# A nanobody against a CheY-like protein from Rufibacter

A loop glutamate is the most distinctive residue of this site on a CheY-like chemotaxis protein from Rufibacter. The starting binder, a 118-residue nanobody, surrounds it with CDR1 and CDR2, while CDR3 runs along a lysine and the strand that follows it. All structures and changes in binding here are computed, not measured.

Target sequence: MTVLSSICLIDDDNIYQYYSKSLILTSGKAEKVLQFFDGQEALEFLTQHQHEAGLLPELILLDLEMPYMDGWQFLDQFSQLQLAKEVTLYIASSSTSMIDQDRAKKYPQVKGYMIKPMRAEQFVEIINSVTNTPEA

Starting nanobody: EVQLVESGGGLVQAGGSLRLSCAASGSLHQMYLNRWYRQAPGKQRELVASIWVKNITPYVDSVKGRFTISRDNAENTLYLQMNSLKPEDTAVYYCWDFRQFQLYTQYWGQGTQVTVSS

The predicted pose of the binder on its target:
């Protein structure tokens, strides 16, 4: 059974960040959770460590509606990085807009679009989809 | 529903080359993360190579320099070029697709046999 080194949460909602971290750690599927409440801080971290596979997360859950640097602005910058390993990124947003969902499809780096709030079962399914590969 | 069909396997002498293809159908979404796996008799299935969006992730050490993964997004097809083949490369080779906007689902091909004779 594969355990992720880290899962990265980018979301300005303190309560949702706490809830999400608790679910992830309780699952036992990740050794740590990287939390950024600000898209710019997350981008600075990823930029600084883009060539250091051991410090990069395997999974990012990205909120769209954040002050200063929103999720779309984050994605524009994220797509320019030369990451040293696969980083699966899901958008996690309260928006049910088809315009937002269609826009997300134009970003090759986006694996999928999740509607918040996500239940515990959905977190486990996403994490398992990233960890569920045959062992080498 | 995505369906993956591998082709290009067969019998080849040691030192030879083969090119595997994996054609995907049944999805309008773009490829996101793709891999080749292989399984030799009596062994566990192992990762051979990965390709993600614009980046190629590392090959497994035993094939590095000899195998090249690539894909054609317009043709919805994944490739594995295998050069300098060794008897140890004998296995069933599987393509694997983790497709954009297919939320949790991973897709597997049925496999193609590669046999490398001494």
């Amino acid at each position: 059974m594969t355990v992720l080194s880290s899962i990265c949460l980018i979301d300005d909602d303190n309560i949702y960040q706490y809830y999400s971290k608790s679910l992830i750690l309780t699952s036992g599927k990740a050794e740590k959770v990287l939390q950024f409440f600000d898209g710019q801080e997350a981008l600075e971290f990823l930029t600084q460590h883009q060539h250091e596979a051991g410090l990069l997360p395997e999974l990012i859950l990205l909120d769209l509606e954040m002050p200063y640097m929103d999720g779309w602005q984050f994605l524009d910058q994220f797509s320019q990085l030369q990451l040293a390993k696969e980083v699966t990124l899901y958008i996690a947003s309260s928006s049910t807009s088809m315009i937002d969902q269609d826009r997300a499809k134009k970003y090759p780096q986006v694996k999928g679009y999740m509607i918040k709030p996500m239940r515990a079962e959905q977190f486990v399914e996403i994490i398992n989809s990233v960890t569920n590969t045959p062992e080498a | 529903e995505v369906q993956l069909v591998e082709s290009g396997g067969g019998l080849v002498q040691a030192g030879g080359s083969l090119r595997l293809s994996c054609a995907a159908s049944g999805s309008l979404h773009q490829m996101y993360l793709n891999r080749w796996y292989r399984q030799a008799p009596g062994k566990q299935r192992e990762l051979v190579a990965s390709i993600w969006v614009k980046n190629i992730t590392p090959y497994v050490d035993s094939v590095k320099g000899r195998f090249t993964i690539s894909r054609d997004n317009a043709e919805n097809t994944l490739y594995l070029q295998m050069n300098s083949l060794k008897p140890e490369d004998t296995a069933v080779y599987y393509c694997w697709d983790f497709r954009q906007f297919q939320l949790y689902t991973q897709y597997w091909g049925q496999g193609t046999q590669v046999t490398v004779s001494s």

Numbering is sequential along each chain, not by an antibody scheme. Every mutation is in the binder, and each variant is compared with the template, the best design up to that point.

## 1. Val53→Tyr and Arg99→Leu

Val53→Tyr with Arg99→Leu leaves the predicted hold on the target much looser. In the template, Val53 of CDR2 rests against target Pro108 and Gln109, and Arg99 of CDR3 hydrogen-bonds through its backbone to target Lys111. The variant cannot be placed reliably, so its new contacts are unknown and the template stays.

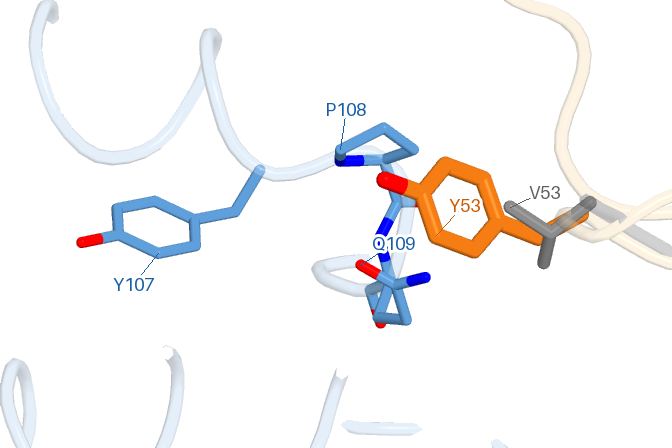
Val53→Tyr near target Pro108 and Gln109, overlaid on the template pose, with the old side chain gray, the new one orange and target residues blue. Throughout, dashed lines are the polar contacts of just the one model drawn; a bond that most other predictions lack is treated as absent in the text.

## 2. Thr57→Gly, Phe98→Lys and Leu103→Ile

Thr57→Gly, Phe98→Lys and Leu103→Ile make a binder predicted to be far inferior to the template. Glycine lacks the hydroxyl that Thr57 offers target Glu86, and isoleucine branches beside a backbone that bonds to target Tyr90 and Lys111. Lysine puts a positive charge where Phe98 lies against that same Lys111, plausibly a repulsion, though no dependable pose confirms it.

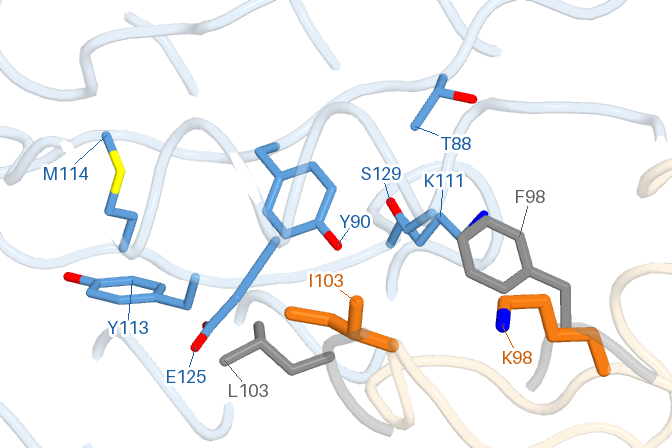
Leu103→Ile and Phe98→Lys with target Tyr90, Lys111, Met114 and Ser129.

## 3. Thr57→Tyr and Leu103→Trp

Next come Thr57→Tyr and Leu103→Trp, and predicted affinity worsens sharply. Large rings replace the threonine beside target Glu86 and the leucine against target Met114. Crowding is possible at either spot, but the variant's position is too uncertain to tell.

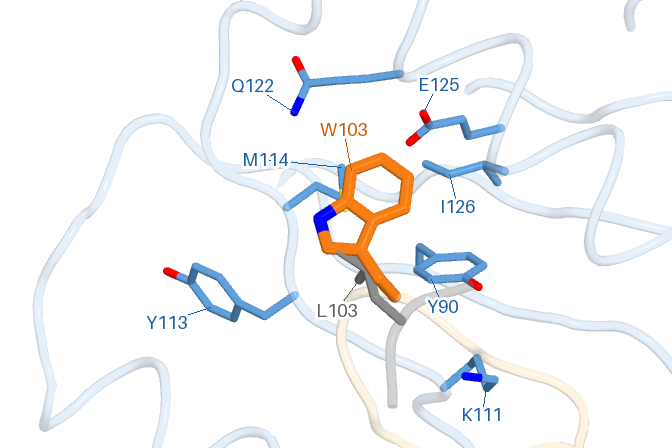
Leu103→Trp overlaid on the template pose, near target Tyr90, Lys111 and Met114.

## 4. Trp52→Thr, Thr57→Pro and Phe98→Met

By the model's reckoning, the Trp52→Thr, Thr57→Pro and Phe98→Met variant is a much weaker binder. Trp52 covers target Leu83, Glu86 and Val87, a surface threonine is too small to span. Proline also constrains CDR2, and methionine replaces the flat ring against target Lys111 and Ser129. No convincing complex emerges, and the three effects cannot be separated.

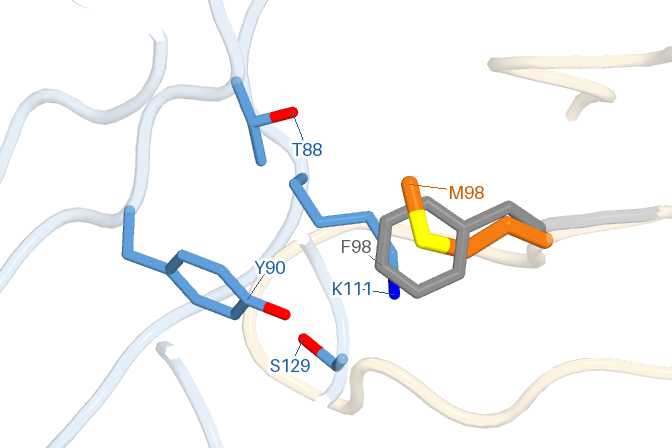
Phe98→Met overlaid on the template pose, near target Thr88, Lys111 and Ser129.

## 5. Arg35→Ala, Arg99→Lys and Phe101→Ala

Arg35→Ala, Arg99→Lys and Phe101→Ala produce far looser predicted binding. Lysine keeps the charge at 99, but alanine can supply neither the salt bridge from Arg35 of CDR1 to target Glu86 nor the ring that Phe101 sets among target Ala104, Lys105, Val110 and Gly112. Those losses are the likelier causes, although the binding mode is unresolved.

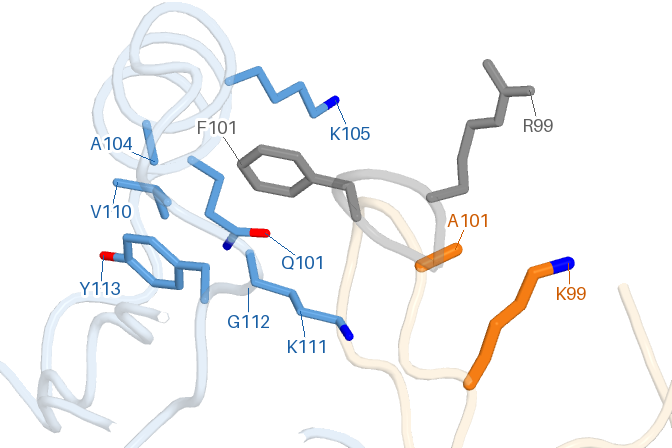
Phe101→Ala and Arg99→Lys with target Ala104, Lys105, Val110 and Lys111.

## 6. Arg35→Tyr and Asn55→Ile

Arg35→Tyr with Asn55→Ile greatly loosens the modelled grip. Tyrosine has no charge to pair with target Glu86, and the isoleucine side chain cannot reproduce the hydrogen bond from Asn55 to the backbone of target Leu83. The variant finds no trustworthy placement, perhaps because it gives up polar anchors on the same target loop.

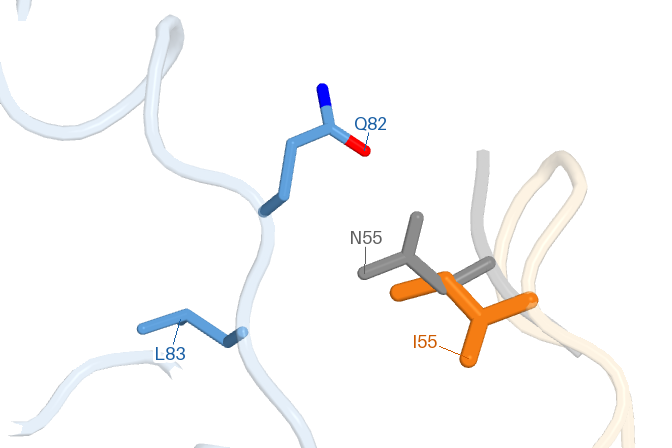
Asn55→Ile overlaid on the template pose, beside target Gln82 and Leu83.

## 7. Phe98→Trp and Gln106→Asn

Phe98→Trp and Gln106→Asn are expected to make the binder far inferior to the template. Both CDR3 positions meet target Ser129, Phe98 with its ring and Gln106 with a hydrogen bond to the serine's backbone. Tryptophan may be too wide or asparagine too short, but the structure is too doubtful to decide.

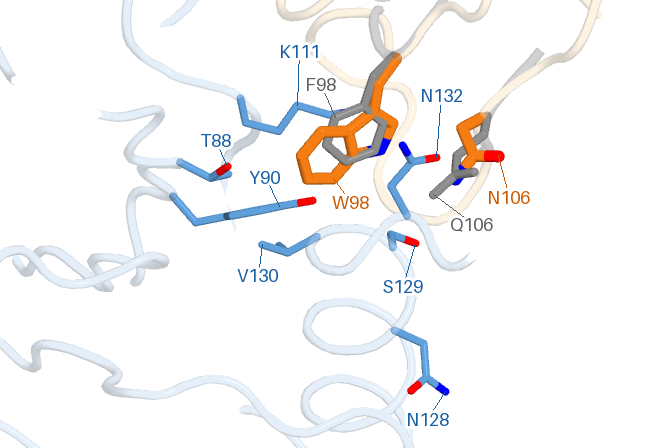
Phe98→Trp and Gln106→Asn with target Lys111, Asn128 and Ser129.

## 8. Phe98→Tyr and Leu103→Phe

With Phe98→Tyr and Leu103→Phe, predicted affinity falls steeply. One mutation adds a hydroxyl to the ring against target Lys111 and Ser129, and the other puts a rigid ring by target Met114. The changes look modest, yet no credible pose results, which may mean CDR3 has little room for added bulk.

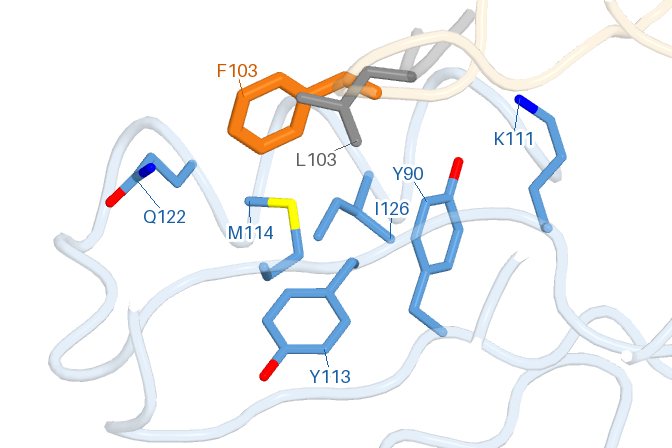
Leu103→Phe overlaid on the template pose, near target Tyr90, Met114 and Ile126.

## 9. Phe101→Asn and Leu103→Gly

The Phe101→Asn and Leu103→Gly variant is modelled as a much weaker binder. Both template residues combine a hydrophobic side chain with backbone bonding to target Lys111. Asparagine and glycine shed that greasy surface and may let CDR3 slacken, though the variant's own contacts are undetermined.

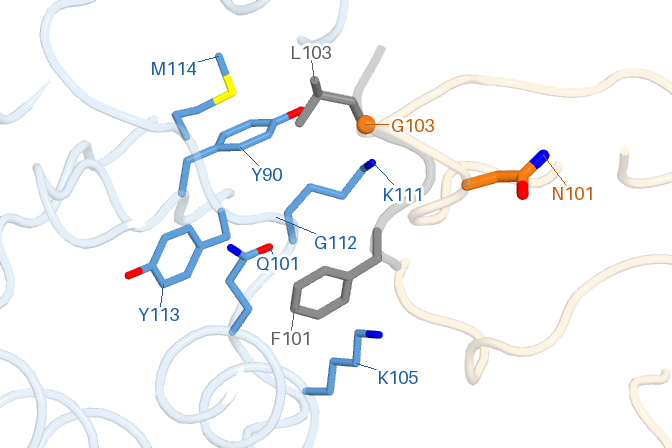
Phe101→Asn and Leu103→Gly overlaid on the template pose, near target Lys105, Lys111 and Met114.

## 10. Tyr32→Ile and Phe101→His

Tyr32→Ile with Phe101→His gives far looser computed binding. Tyr32 of CDR1 lies against target Thr88 and Gln109 through Lys111, and hydrogen-bonds to the backbone of target Leu89 and Gln109. Isoleucine has neither its ring nor its hydroxyl, while histidine brings polarity next to target Ala104 and Val110. Either could explain why the binder has no settled position.

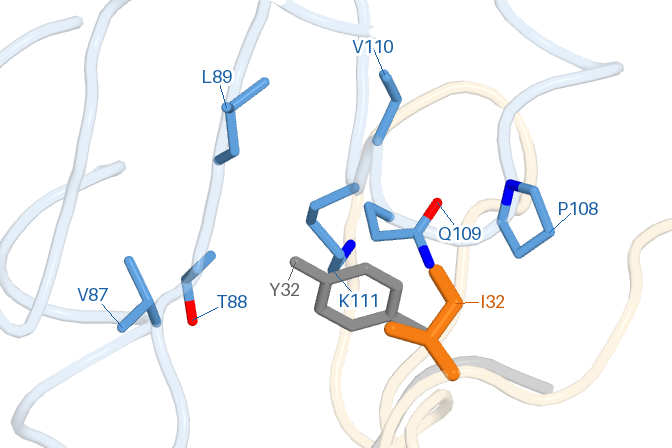
Tyr32→Ile overlaid on the template pose, near target Thr88, Leu89, Gln109 and Lys111.

## 11. Ser50→Ala, Arg99→Pro and Tyr104→Val

Ser50→Ala, Arg99→Pro and Tyr104→Val leave the predicted hold much looser. Alanine lacks the hydroxyl Ser50 presents to target Glu86, and proline restricts a backbone that bonds to target Lys111. Valine shrinks the side chain facing target Glu125 and Ile126. The complex is too ill-defined to apportion the loss.

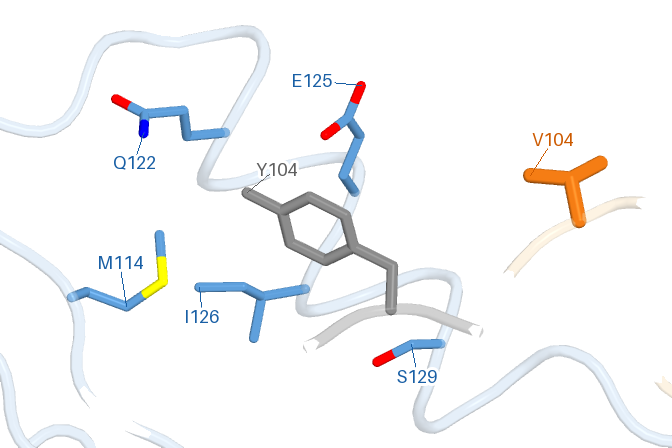
Tyr104→Val overlaid on the template pose, near target Glu125 and Ile126.

## 12. Leu33→Met and Phe101→Tyr

Leu33→Met and Phe101→Tyr make the binder far inferior in predicted binding. Leu33 of CDR1 leans on target Glu86, and methionine is a mild substitute. Tyrosine adds only a hydroxyl to the ring by target Ala104 and Gly112. That niche may be snug, but with no reliable placement the contacts do not explain so large a drop.

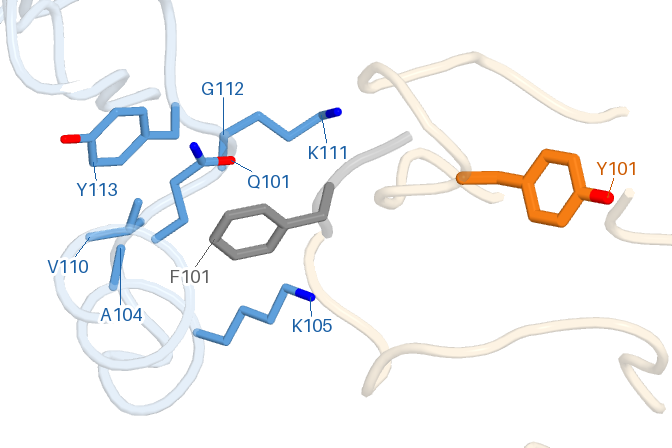
Phe101→Tyr overlaid on the template pose, among target Ala104, Lys105, Val110 and Gly112.

## 13. Phe101→Leu and Leu103→Gln

For Phe101→Leu with Leu103→Gln, computed affinity is much worse. Leucine keeps position 101 hydrophobic but loses the flat face against target Lys105 and Val110, and glutamine brings an amide toward target Met114. The pose is uncertain. Every Phe101 replacement so far has fared badly, suggesting that its shape matters, though each came with other mutations.

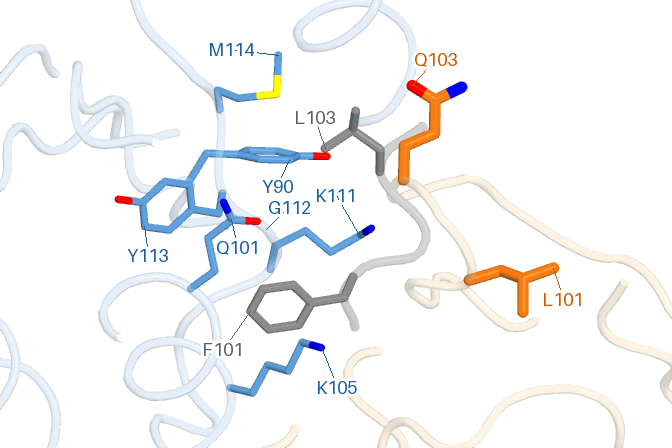
Phe101→Leu and Leu103→Gln overlaid on the template pose, near target Lys105, Gly112 and Met114.

## 14. Tyr32→Phe and Tyr104→Ser

The model rates the Tyr32→Phe and Tyr104→Ser variant a weaker binder, though the drop is less severe than the earlier ones. Phenylalanine keeps the ring at 32 but lacks the hydroxyl that presumably bonds to the target backbone, and serine removes the ring by target Glu125 and Ile126. The placement is unreliable, and the starting design remains the template.

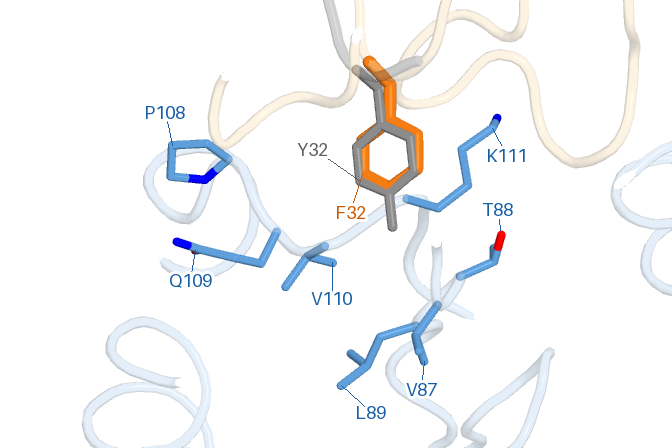
Tyr32→Phe with target Thr88, Leu89, Gln109 and Lys111.

## 15. Val53→Tyr, Thr57→Arg and Pro58→Arg

Val53→Tyr, Thr57→Arg and Pro58→Arg produce tighter predicted binding, and this variant becomes the template. Tyr53 rests on target Pro108 and Gln109, as valine did. Arg57 gives up threonine's hydrogen bond to target Glu86 and has no lasting contact. Arg58, where proline made none, hydrogen-bonds to the backbone of target Leu83 and Ala84 and lies along target Lys85. In CDR3, Tyr104 also gains contact with target Met114.

Arginine's reach and hydrogen-bond donors suit a loop's exposed carbonyls, so Arg58 is a plausible source of the gain, but it is not tested alone. Since Tyr53 is accommodated here, the loss in variant 1 may owe more to Arg99→Leu.

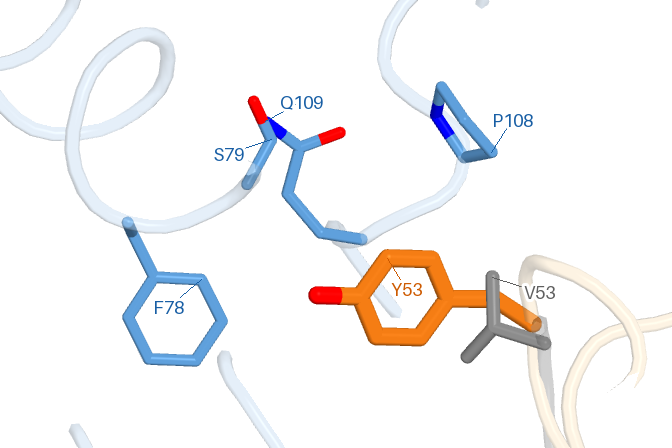
Val53→Tyr with target Phe78, Ser79, Pro108 and Gln109.

## 16. Arg35→Ala, Gln100→Val and Gln106→His

Arg35→Ala, Gln100→Val and Gln106→His leave the predicted hold far looser than the new template's, and are not kept. The binder shifts to a different pose. Ala35 only grazes target Pro117, Val100 meets target Ile15, and His106, whose predecessor just brushed target Ser129, lies on target Tyr19. Gone are the salt bridge to target Glu86 and Gln100's bonds to the backbone of target Tyr107 and Val110, which probably help fix the binder's orientation.

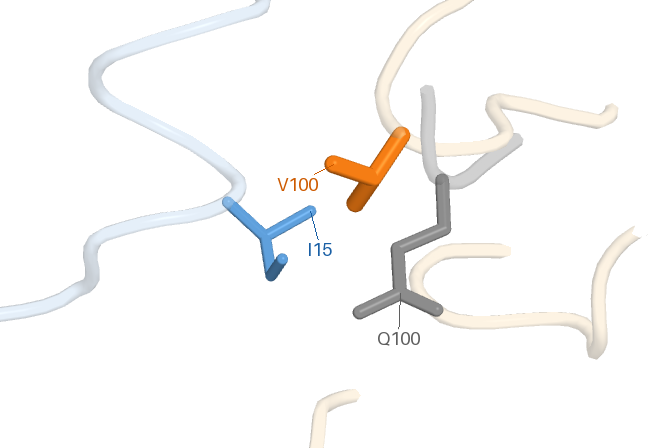
Gln100→Val beside target Ile15, with the template binder overlaid on the new pose.

## 17. Leu103→Met and Tyr104→Pro

Leu103→Met with Tyr104→Pro makes the binder superior to the template in predicted binding, and both are kept. Met103 lies against target Glu125, giving up leucine's contact with target Met114 and its backbone bonds to target Tyr90 and Lys111. Pro104 makes no persistent contact, whereas tyrosine touched target Met114, Glu125 and Ile126. Elsewhere, framework Tyr37 gains a hydrogen bond to the backbone of target Asn132, and Phe98 reaches target Thr88.

The local losses do not explain the gain. Proline may reshape CDR3 while flexible methionine adapts, letting the rest of the binder seat better, but neither mutation is isolated.

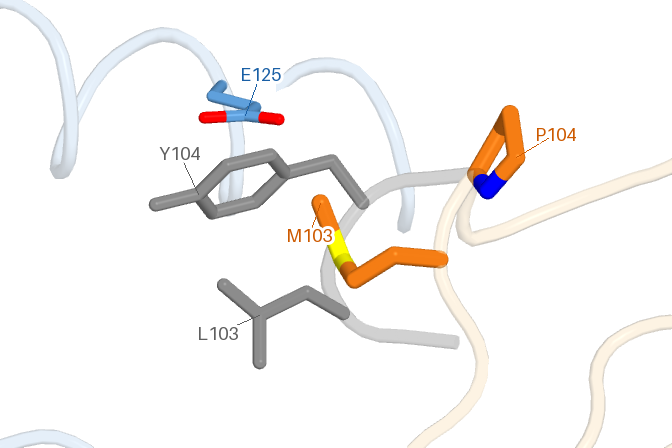
Leu103→Met and Tyr104→Pro near target Glu125, with the previous template overlaid on the new pose.

## The resulting design

The best design overall is variant 17, carrying Val53→Tyr, Thr57→Arg, Pro58→Arg, Leu103→Met and Tyr104→Pro. It is predicted to bind far better than the start, with moderate confidence in the interface.

Final nanobody: EVQLVESGGGLVQAGGSLRLSCAASGSLHQMYLNRWYRQAPGKQRELVASIWYKNIRRYVDSVKGRFTISRDNAENTLYLQMNSLKPEDTAVYYCWDFRQFQMPTQYWGQGTQVTVSS

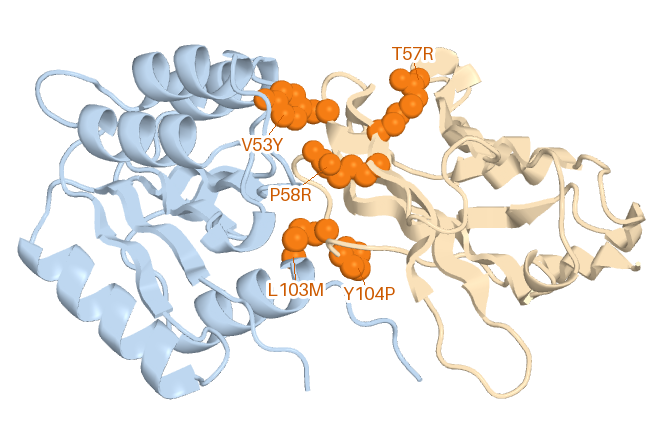
The final complex, with the target pale blue, the binder pale orange and side chains that differ from the start as orange spheres.

## What this target wants

The predictions favor a binder that meets target Glu86 with a positive charge at 35 and a small hydroxyl at 50, flanked by hydrophobic Leu33 and the broad ring of Trp52. Along the target's neighboring loop backbone they favor a long hydrogen-bond donor, as in Arg58.

Around target Lys111, they favor tyrosine at 32 and phenylalanine at 98 and 101, with the backbone of Arg99 and Phe101 bonded to the lysine and Gln100 bonded to the target backbone nearby. Positions 53, 57, 103 and 104 allow some change, with tyrosine, arginine and the methionine–proline pair respectively.

The predictions argue against removing the charge at 35, replacing the rings at 32, 52, 98 or 101, even conservatively, and putting aromatic bulk at 103. Because every variant combines mutations, these are inferences from patterns rather than verdicts on single residues.